Redesigning a minibinder against a Fis family transcriptional regulator

The binder covers an exposed strand at the target's C-terminal end and the largely nonpolar helical surface beside it. The target is a Fis family transcriptional regulator from Alphaproteobacteria, and the binder is a 63-residue miniprotein.

Target sequence: MADNKHKGSSLDSFLEGEGLLVEFQGKAIKEVIAYQLGEAMKERGLSKRKLAELMHTSRTQVDRVLDPNDGNVTLETLQRAAAIVGRKVQLELV

Starting binder sequence: SIKEELRRLAFRGPRGTLVPADTPPANPGVVDVDEFEHLTIREAVAKYLEIGRRLARELAAAQ

Predicted starting complex, target first:
């Protein structure tokens, strides 16, 4: 955890810089979804290759879906992956 | 009150999680992503932060 003099600067970016806050919050959301997808795949014995096949997409796209640091994946693509493991994406506005 | 509701919306960011496919929204703050399906996570977050800032300005102006 960052100390006070660094923490205040990073957290204050919400008021000063939308880009940094957007990236941080988007990464946090992606980390949760990617983790949950990976766990659901383990439960089903589902490989990345098989997920790509079922999604009708590339292994590269599956790697992006499962990469906690890649926020460039559309919500539609995440929903397609989730549906294959019996789940869906929900967003909480509050 | 409306003022308190706007304040809550303005100071909360979106969260996301996977739930079973037949899970209804647990509360009014949870939404399906269908209207935002064309957006990336980054774009969806940016949209919610813009909405929250607009609501915060409207709340301040109402004083």
């Amino acid at each position: 955890m960052a100390d006070n003099k660094h923490k205040g600067s990073s957290l204050d970016s919400f008021l000063e810089g939308e880009g940094l806050l957007v990236e941080f919050q988007g990464k946090a959301i992606k980390e949760v979804i990617a983790y949950q997808l990976g766990e659901a795949m383990k439960e089903r014995g589902l490989s990345k290759r098989k997920l790509a096949e079922l999604m009708h997409t590339s292994r590269t796209q599956v790697d992006r879906v499962l990469d906690p640091n890649d926020g460039n994946v559309t919500l539609e693509t995440l929903q397609r992956a989730a549906a294959i493991v019996g789940r869906k994406v929900q967003l909480e506005l509050v | 009150s409306i003022k308190e509701e706007l304040r809550r919306l303005a100071f909360r960011g979106p969260r996301g999680t996977l739930v079973p496919a037949d899970t209804p929204p647990a509360n009014p703050g949870v939404v399906d992503v269908d209207e935002f399906e064309h957006l990336t996570i980054r774009e969806a977050v940016a949209k919610y932060l813009e909405i929250g800032r607009r609501l915060a300005r409207e709340l301040a102006a109402a004083q």

At the start, the binder's strand pairs with target Lys88, Gln90 and Glu92. A long loop then passes target Leu93 and Leu75, and the binder's second helix lies across target Val22 and Ile29. All structures and effects on binding described here come from computation rather than experiment.

Each mutant is compared with its parent, the best design so far. Residues belong to the binder unless marked as the target's.

1. Problem: Should P14H, P25N and E37H go into the affinity-maturation round? Solution: They are optional; predicted binding is about the same, and the parent stays. His14, in the strand, hydrogen-bonds to target Gln25 and touches target Leu93. In the loop, Asn25 bonds to target Lys88, while Asp32 loses its salt bridge to that lysine. His37 keeps glutamate's contacts with target Glu76. Gains and losses may cancel.

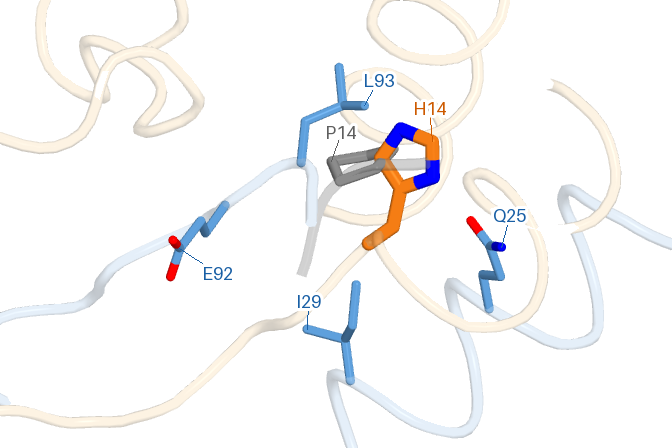
P14H near target Gln25, Ile29, Glu92 and Leu93, with the old side chain gray, the new one orange and target residues blue. Here and below, any dashes link polar atoms that lie close in one sampled model; the text goes by what most predictions agree on, which may be fewer bonds.

2. Problem: Explain whether the L18M, A21R mutant gains or loses affinity. Solution: Neither; modelled affinity is conserved, and the parent stays. Like leucine, Met18 reaches from the strand to target Ile33 and Leu37, though it trades target Val89 for target Ala82. This patch apparently accepts another nonpolar side chain of similar size. Arg21 adds a backbone hydrogen bond to target Lys88 without evident benefit.

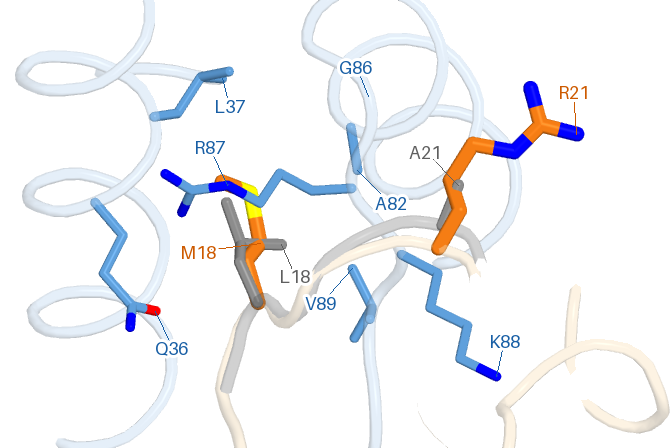
L18M and A21R near target Gln36, Leu37, Ala82, Lys88 and Val89.

3. Problem: Is the L9F, D32N mutant expected to keep, gain or lose binding? Solution: It is expected to keep it, and neither replacement is adopted. Phe9, in the first helix, reaches target Val94, whereas leucine makes no steady contact. Neutral Asn32 gives up the loop's salt bridge to target Lys88, perhaps offsetting the new packing.

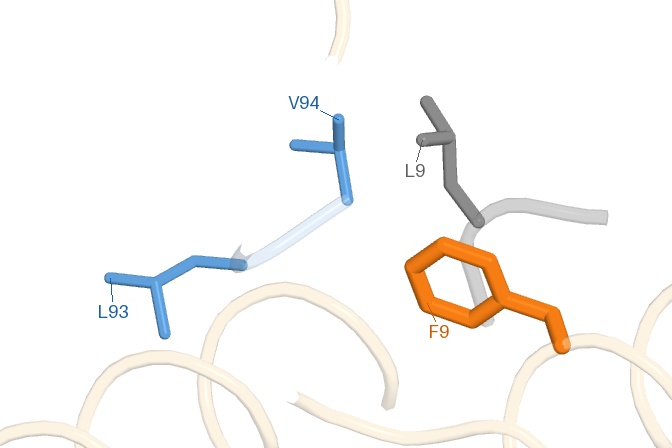
L9F near target Leu93 and Val94, with the old binder laid onto the new pose.

4. Problem: Do L9A and V31T improve recognition of the target? Solution: Yes, predicted recognition improves greatly, and this mutant becomes the parent. Neither new residue steadily touches the target, and position 31 loses its backbone bond to target Leu91. The gain may come from a rearranged loop: Ala26 now rests on target Gln90 and Glu92, and Asn27 takes over from Gly29 in bonding to the backbone of target Leu93.

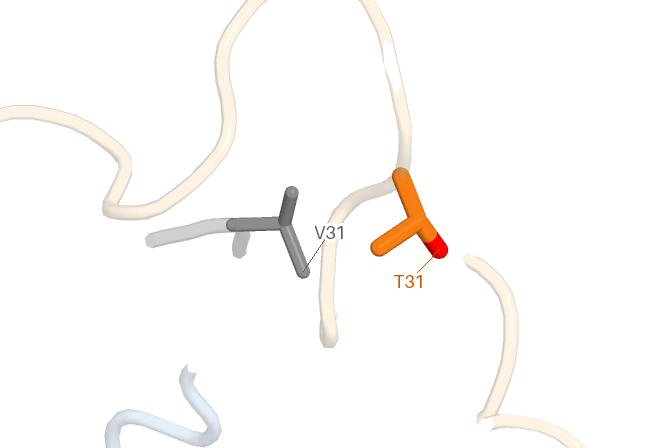
V31T, with the old binder laid onto the new pose and no target residue close enough to draw.

5. Problem: Is the T17S, E37L, R42P mutant better, worse or the same as the parent? Solution: It is predicted to bind better, and all three replacements carry forward. Leu37 keeps the loop's contacts with target Glu76 and adds target Leu75, plausibly exchanging repulsion between acids for nonpolar packing. Pro42, early in the second helix, meets target Glu23. Ser17 retains strand pairing but loses threonine's hydrogen bond to target Gln36. Their separate contributions are unknown.

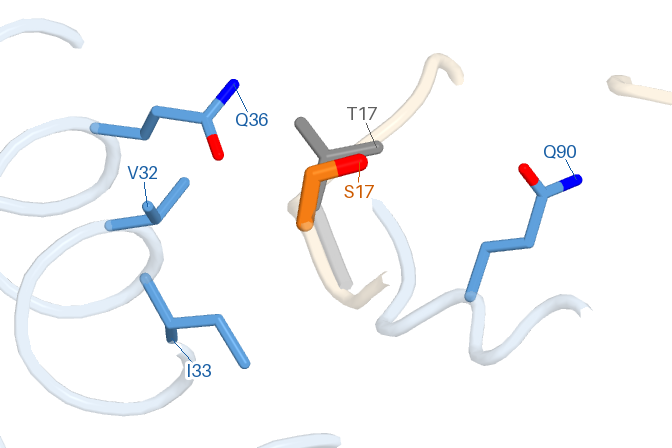
T17S near target Val32, Ile33, Gln36 and Gln90.

6. Problem: Should P24R and Y48F go into the affinity-maturation round? Solution: No; they are predicted to undermine binding severely. Arg24, like proline, only grazes target Gln90, and Phe48 keeps the second helix's contacts with target Leu91 and Leu93. However, Ala26 and Asn27 lose their hold, and Gly29 returns to its earlier backbone bond. The rigid proline, the tyrosine hydroxyl or both may support the parent's loop arrangement.

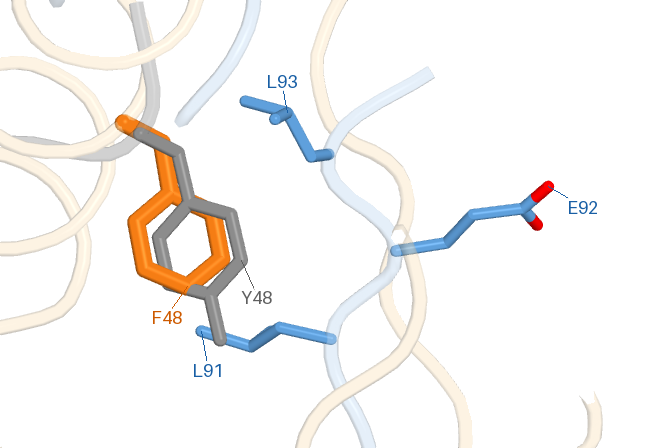
Y48F near target Leu91, Glu92 and Leu93.

7. Problem: Does the L18K, F36M, A44V mutant gain or lose affinity? Solution: It loses much of its predicted affinity and is dropped. No reliable bound arrangement emerges, so its contacts are unknown. In the parent, Leu18 nestles among target Ile33, Leu37 and Val89, where burying a charged lysine would probably be costly. Phe36 and Ala44 hardly reach the target, but replacing them could disturb the binder's fold.

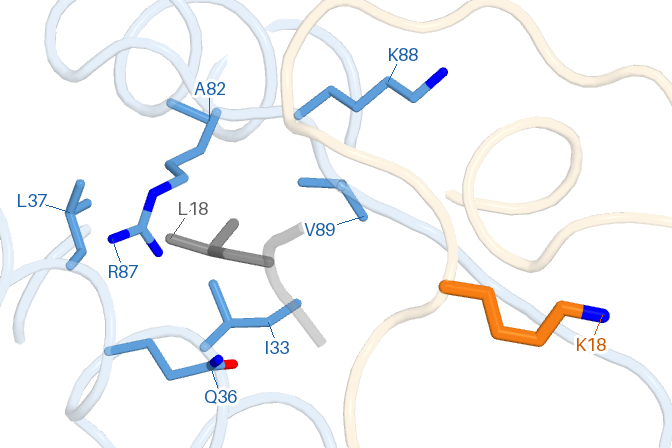
L18K laid onto the earlier design's pose, near target Ile33, Gln36, Leu37 and Val89.

8. Problem: Would you expect the P14V, A46R mutant to keep, gain or lose binding? Solution: It is predicted to gain binding and becomes the parent. Val14 settles against target Ile29, which proline only brushes, and makes a backbone hydrogen bond to target Gln25. Neighbouring Gly13 now pairs with target Val94. Valine suits strands and has the backbone NH that proline lacks, which may help. Arg46 largely gives up alanine's contact with target Val22, and its share in the result is unknown.

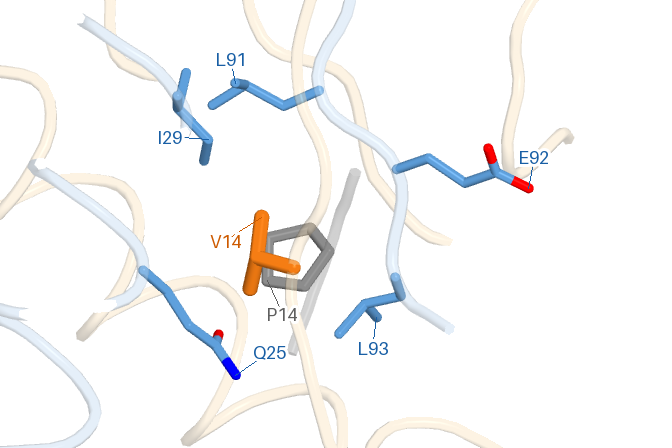
P14V near target Gln25, Ile29 and Glu92.

9. Problem: Do F11E, L37E and I41V confer improved recognition? Solution: No, modelled recognition worsens, and the parent stays. Glu11 loses phenylalanine's contact with target Leu93 and its backbone bond to target Val94. Glu37 no longer leans on target Leu75, and the shorter Val41, in the second helix, misses target Lys30 and Leu78. Lost nonpolar packing seems to outweigh a new salt bridge from Arg15 to target Glu92.

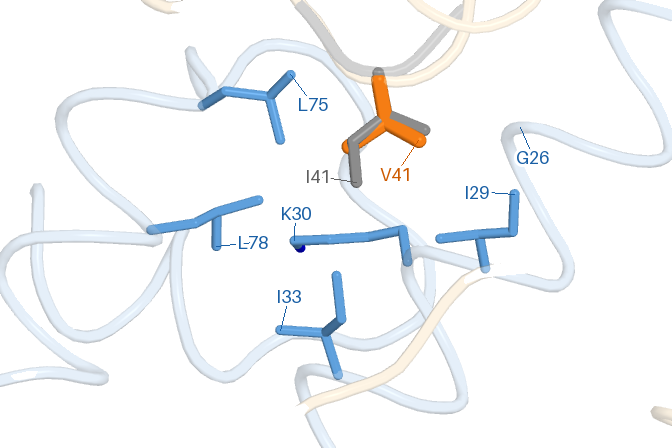
I41V near target Gly26, Ile29, Lys30 and Leu78.

10. Problem: Is the A21E, N27K mutant better, worse or the same for binding? Solution: It is predicted to be far worse and is set aside. Glu21 engages target Gly86, Arg87 and Lys88 more closely than alanine does. Lys27 keeps the loop's hydrogen bond to target Leu93 but loses asparagine's packing there, and Tyr48 leaves target Glu92. These modest changes do not readily explain so large a drop.

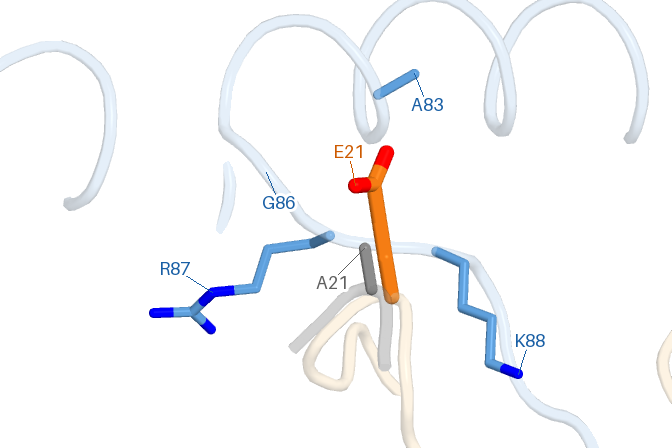
A21E near target Ala83, Gly86, Arg87 and Lys88.

11. Problem: Do G13A, V33L and L39H belong in the affinity-maturation round? Solution: No; computed binding falls sharply, and the binder shifts on the target. The longer Leu33 leaves target Val89 and Leu91 for the more polar target Glu76 and Gln79. His39 loses the backbone bond to target Leu75, and Leu37 its bond to target Glu76. Ala13 keeps its strand pairing, so a poorly seated loop is a plausible cause.

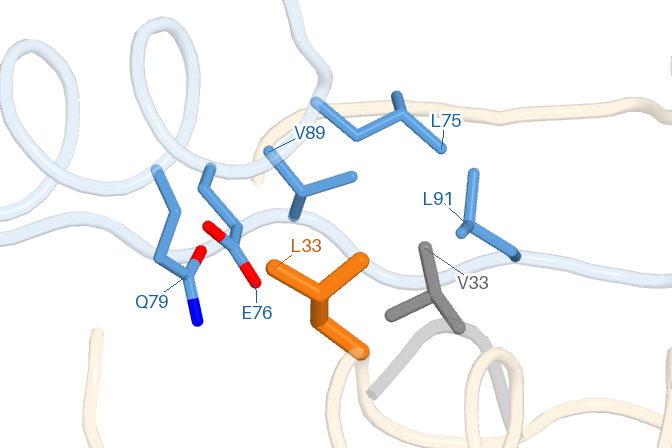
V33L near target Leu75, Glu76, Gln79, Val89 and Leu91.

12. Problem: Explain whether the V19M, F36N, Y48W mutant gains or loses affinity. Solution: It loses predicted affinity, so the parent stands. Met19 keeps strand pairing but no longer lies against target Lys88, and Asn36, like phenylalanine, only skims target Leu75. Trp48 keeps target Leu93 but loses target Leu91 and Glu92, while Ala26 lifts off the target's strand. The larger ring may fit poorly, though any of the replacements could contribute.

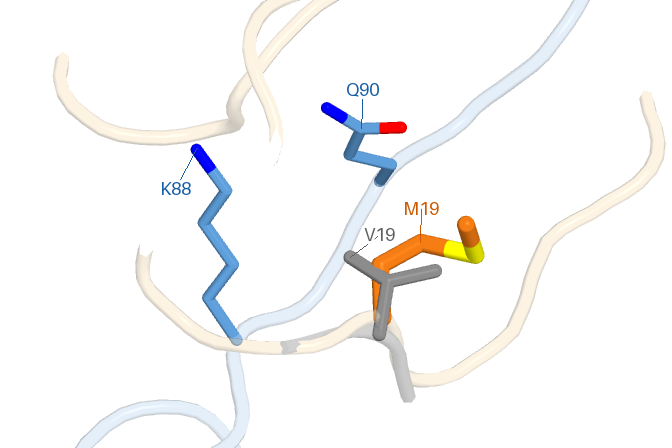
V19M near target Lys88 and Gln90.

13. Problem: Is the R15K, A26M, F36R mutant likely to keep, gain or lose binding? Solution: A large loss is predicted, and it is not kept. Lys15 preserves arginine's strand contacts, Met26 retains target Gln90 but loses target Glu92, and position 36 still scarcely meets target Leu75. The contacts explain little. Phe36 may support the binder's own loop in a way that charged arginine cannot.

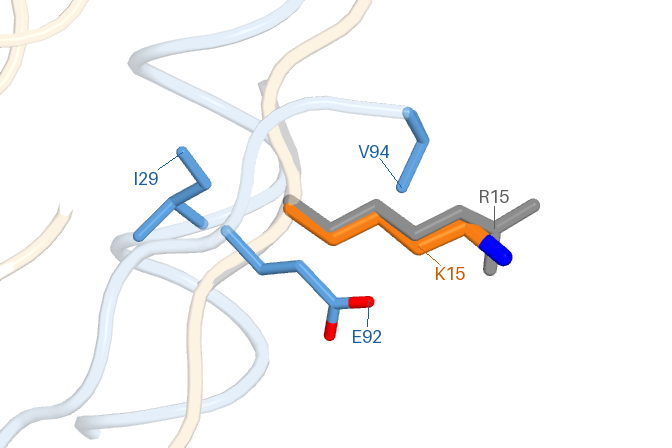
R15K near target Ile29, Glu92 and Val94.

14. Problem: Do F36H, Y48L and L49K improve recognition? Solution: No, predicted recognition worsens greatly, and the parent remains. Leu48 keeps target Leu91 but misses target Glu92 and Leu93, both within tyrosine's reach, and Asn27 also loses its packing against target Leu93. Lys49 trades target Leu21 for target Val22 and a salt bridge to target Glu18. That charge pair apparently cannot make up for the other changes.

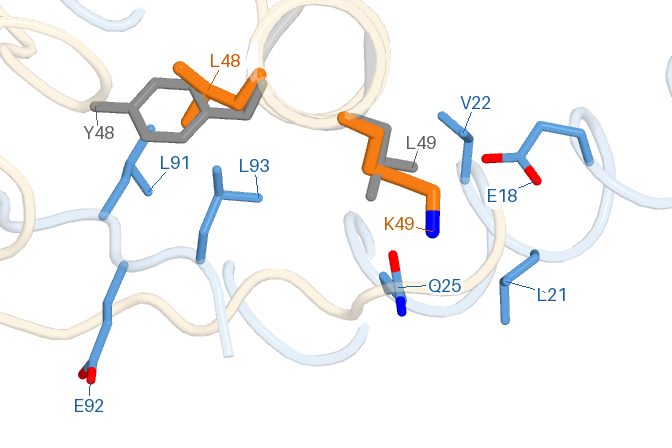
L49K and Y48L near target Glu18, Leu21, Val22, Leu91 and Leu93.

15. Problem: Does the N27Y, P42M, V45Y mutant bind better, worse or the same? Solution: Far worse, by prediction, so it is discarded. Yet the new side chains all touch more: Tyr27 adds target Glu92, Met42 meets target Gly26 and Gly71, and Tyr45 extends beyond target Val22 to target Gln25, Gly26 and Ile29. Meanwhile Val14 loses its bond to target Gln25, and Ile41 its contact with target Gly26. The added bulk may displace neighbours that already fit.

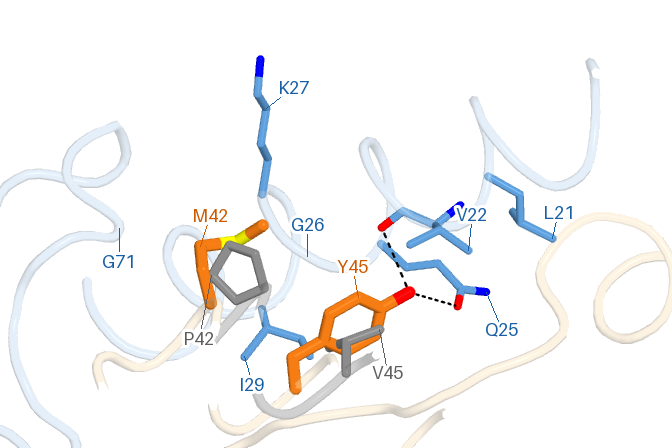
V45Y and P42M near target Val22, Gln25, Gly26, Ile29 and Gly71.

16. Problem: Should S17T, A26P and L37E go into the affinity-maturation round? Solution: No; they weaken modelled binding. Thr17 regains its hydrogen bond to target Gln36, and Pro26 keeps alanine's contacts. Glu37 gains a backbone bond to target Leu75 but loses leucine's packing there and again puts an acid beside target Glu76. This fits the preference for leucine suggested by mutants 5 and 9, although none isolates it.

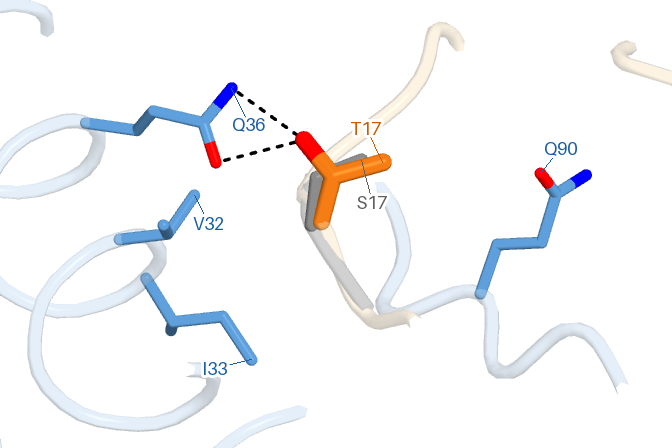
S17T near target Val32, Ile33, Gln36 and Gln90.

17. Problem: Does the R15M, I41Y mutant gain or lose affinity? Solution: It loses computed affinity, and the parent stays. Met15 keeps arginine's contacts. Tyr41 gives up target Ile29 and reaches target Gly71 and Val73, while Val33 leaves target Leu75 and Val89. Since the mutant containing the smaller Val41 also loses, this site may suit a side chain of isoleucine's size.

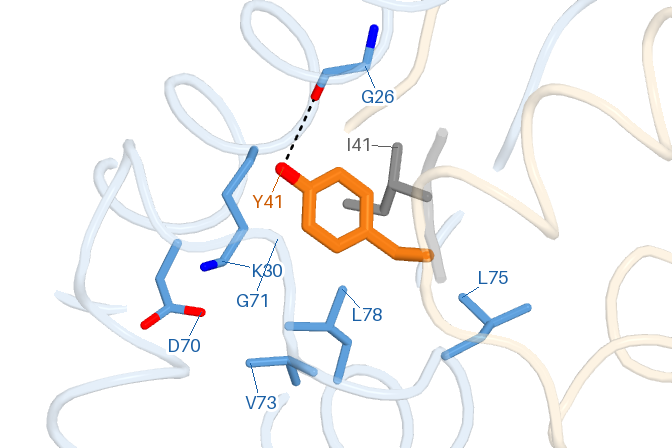
I41Y near target Gly26, Lys30, Gly71, Val73 and Leu78.

The best design overall is mutant 8, which carries L9A, P14V, T17S, V31T, E37L, R42P and A46R. It is predicted to bind far better than the starting design, and its interface is modelled with confidence.

Final binder sequence: SIKEELRRAAFRGVRGSLVPADTPPANPGVTDVDEFLHLTIPEAVRKYLEIGRRLARELAAAQ

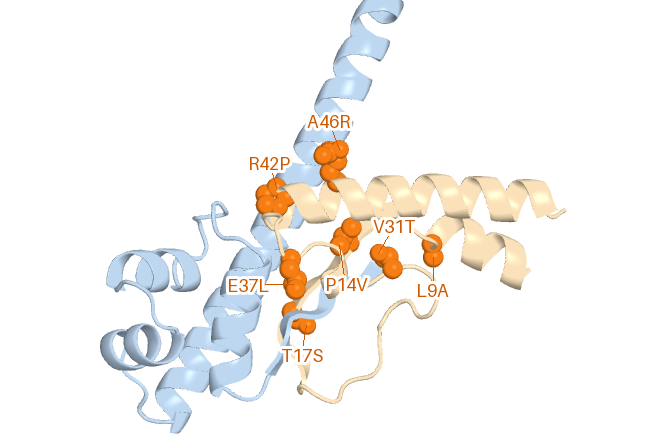
The final complex, with the target pale blue, the binder pale orange and side chains that differ from the start as orange spheres.

The predictions favor a binder that pairs its backbone along the target's exposed strand, through positions 11 to 13, 15, 17 and 19, and covers the adjoining helices with moderately sized nonpolar side chains. Val14 meets target Ile29, Leu18 (or methionine) meets target Ile33 and Leu37, and Ile41 lies against target Ile29 and Leu78. Val45 and Leu49 cover target Val22 and Leu21, while aromatic Phe11 and Tyr48 both rest on target Leu93.

In the loop, they favor compact Ala26 and polar Asn27 against the target's strand, nonpolar Val33 and Leu37 beside target Leu75, and intact backbone bonds to target Leu75 and Glu76. Phe36 looks worth keeping despite its slight contact, since every mutant replacing it fares worse.

Because the replacements come in groups, the things to avoid are inferences. The predictions disfavor lysine at binder position 18, an acid at 11 or 37, extra bulk at 33, 41 or 45, and replacing Tyr48. They give little reason to trade well-fitted nonpolar packing for an extra salt bridge or hydrogen bond.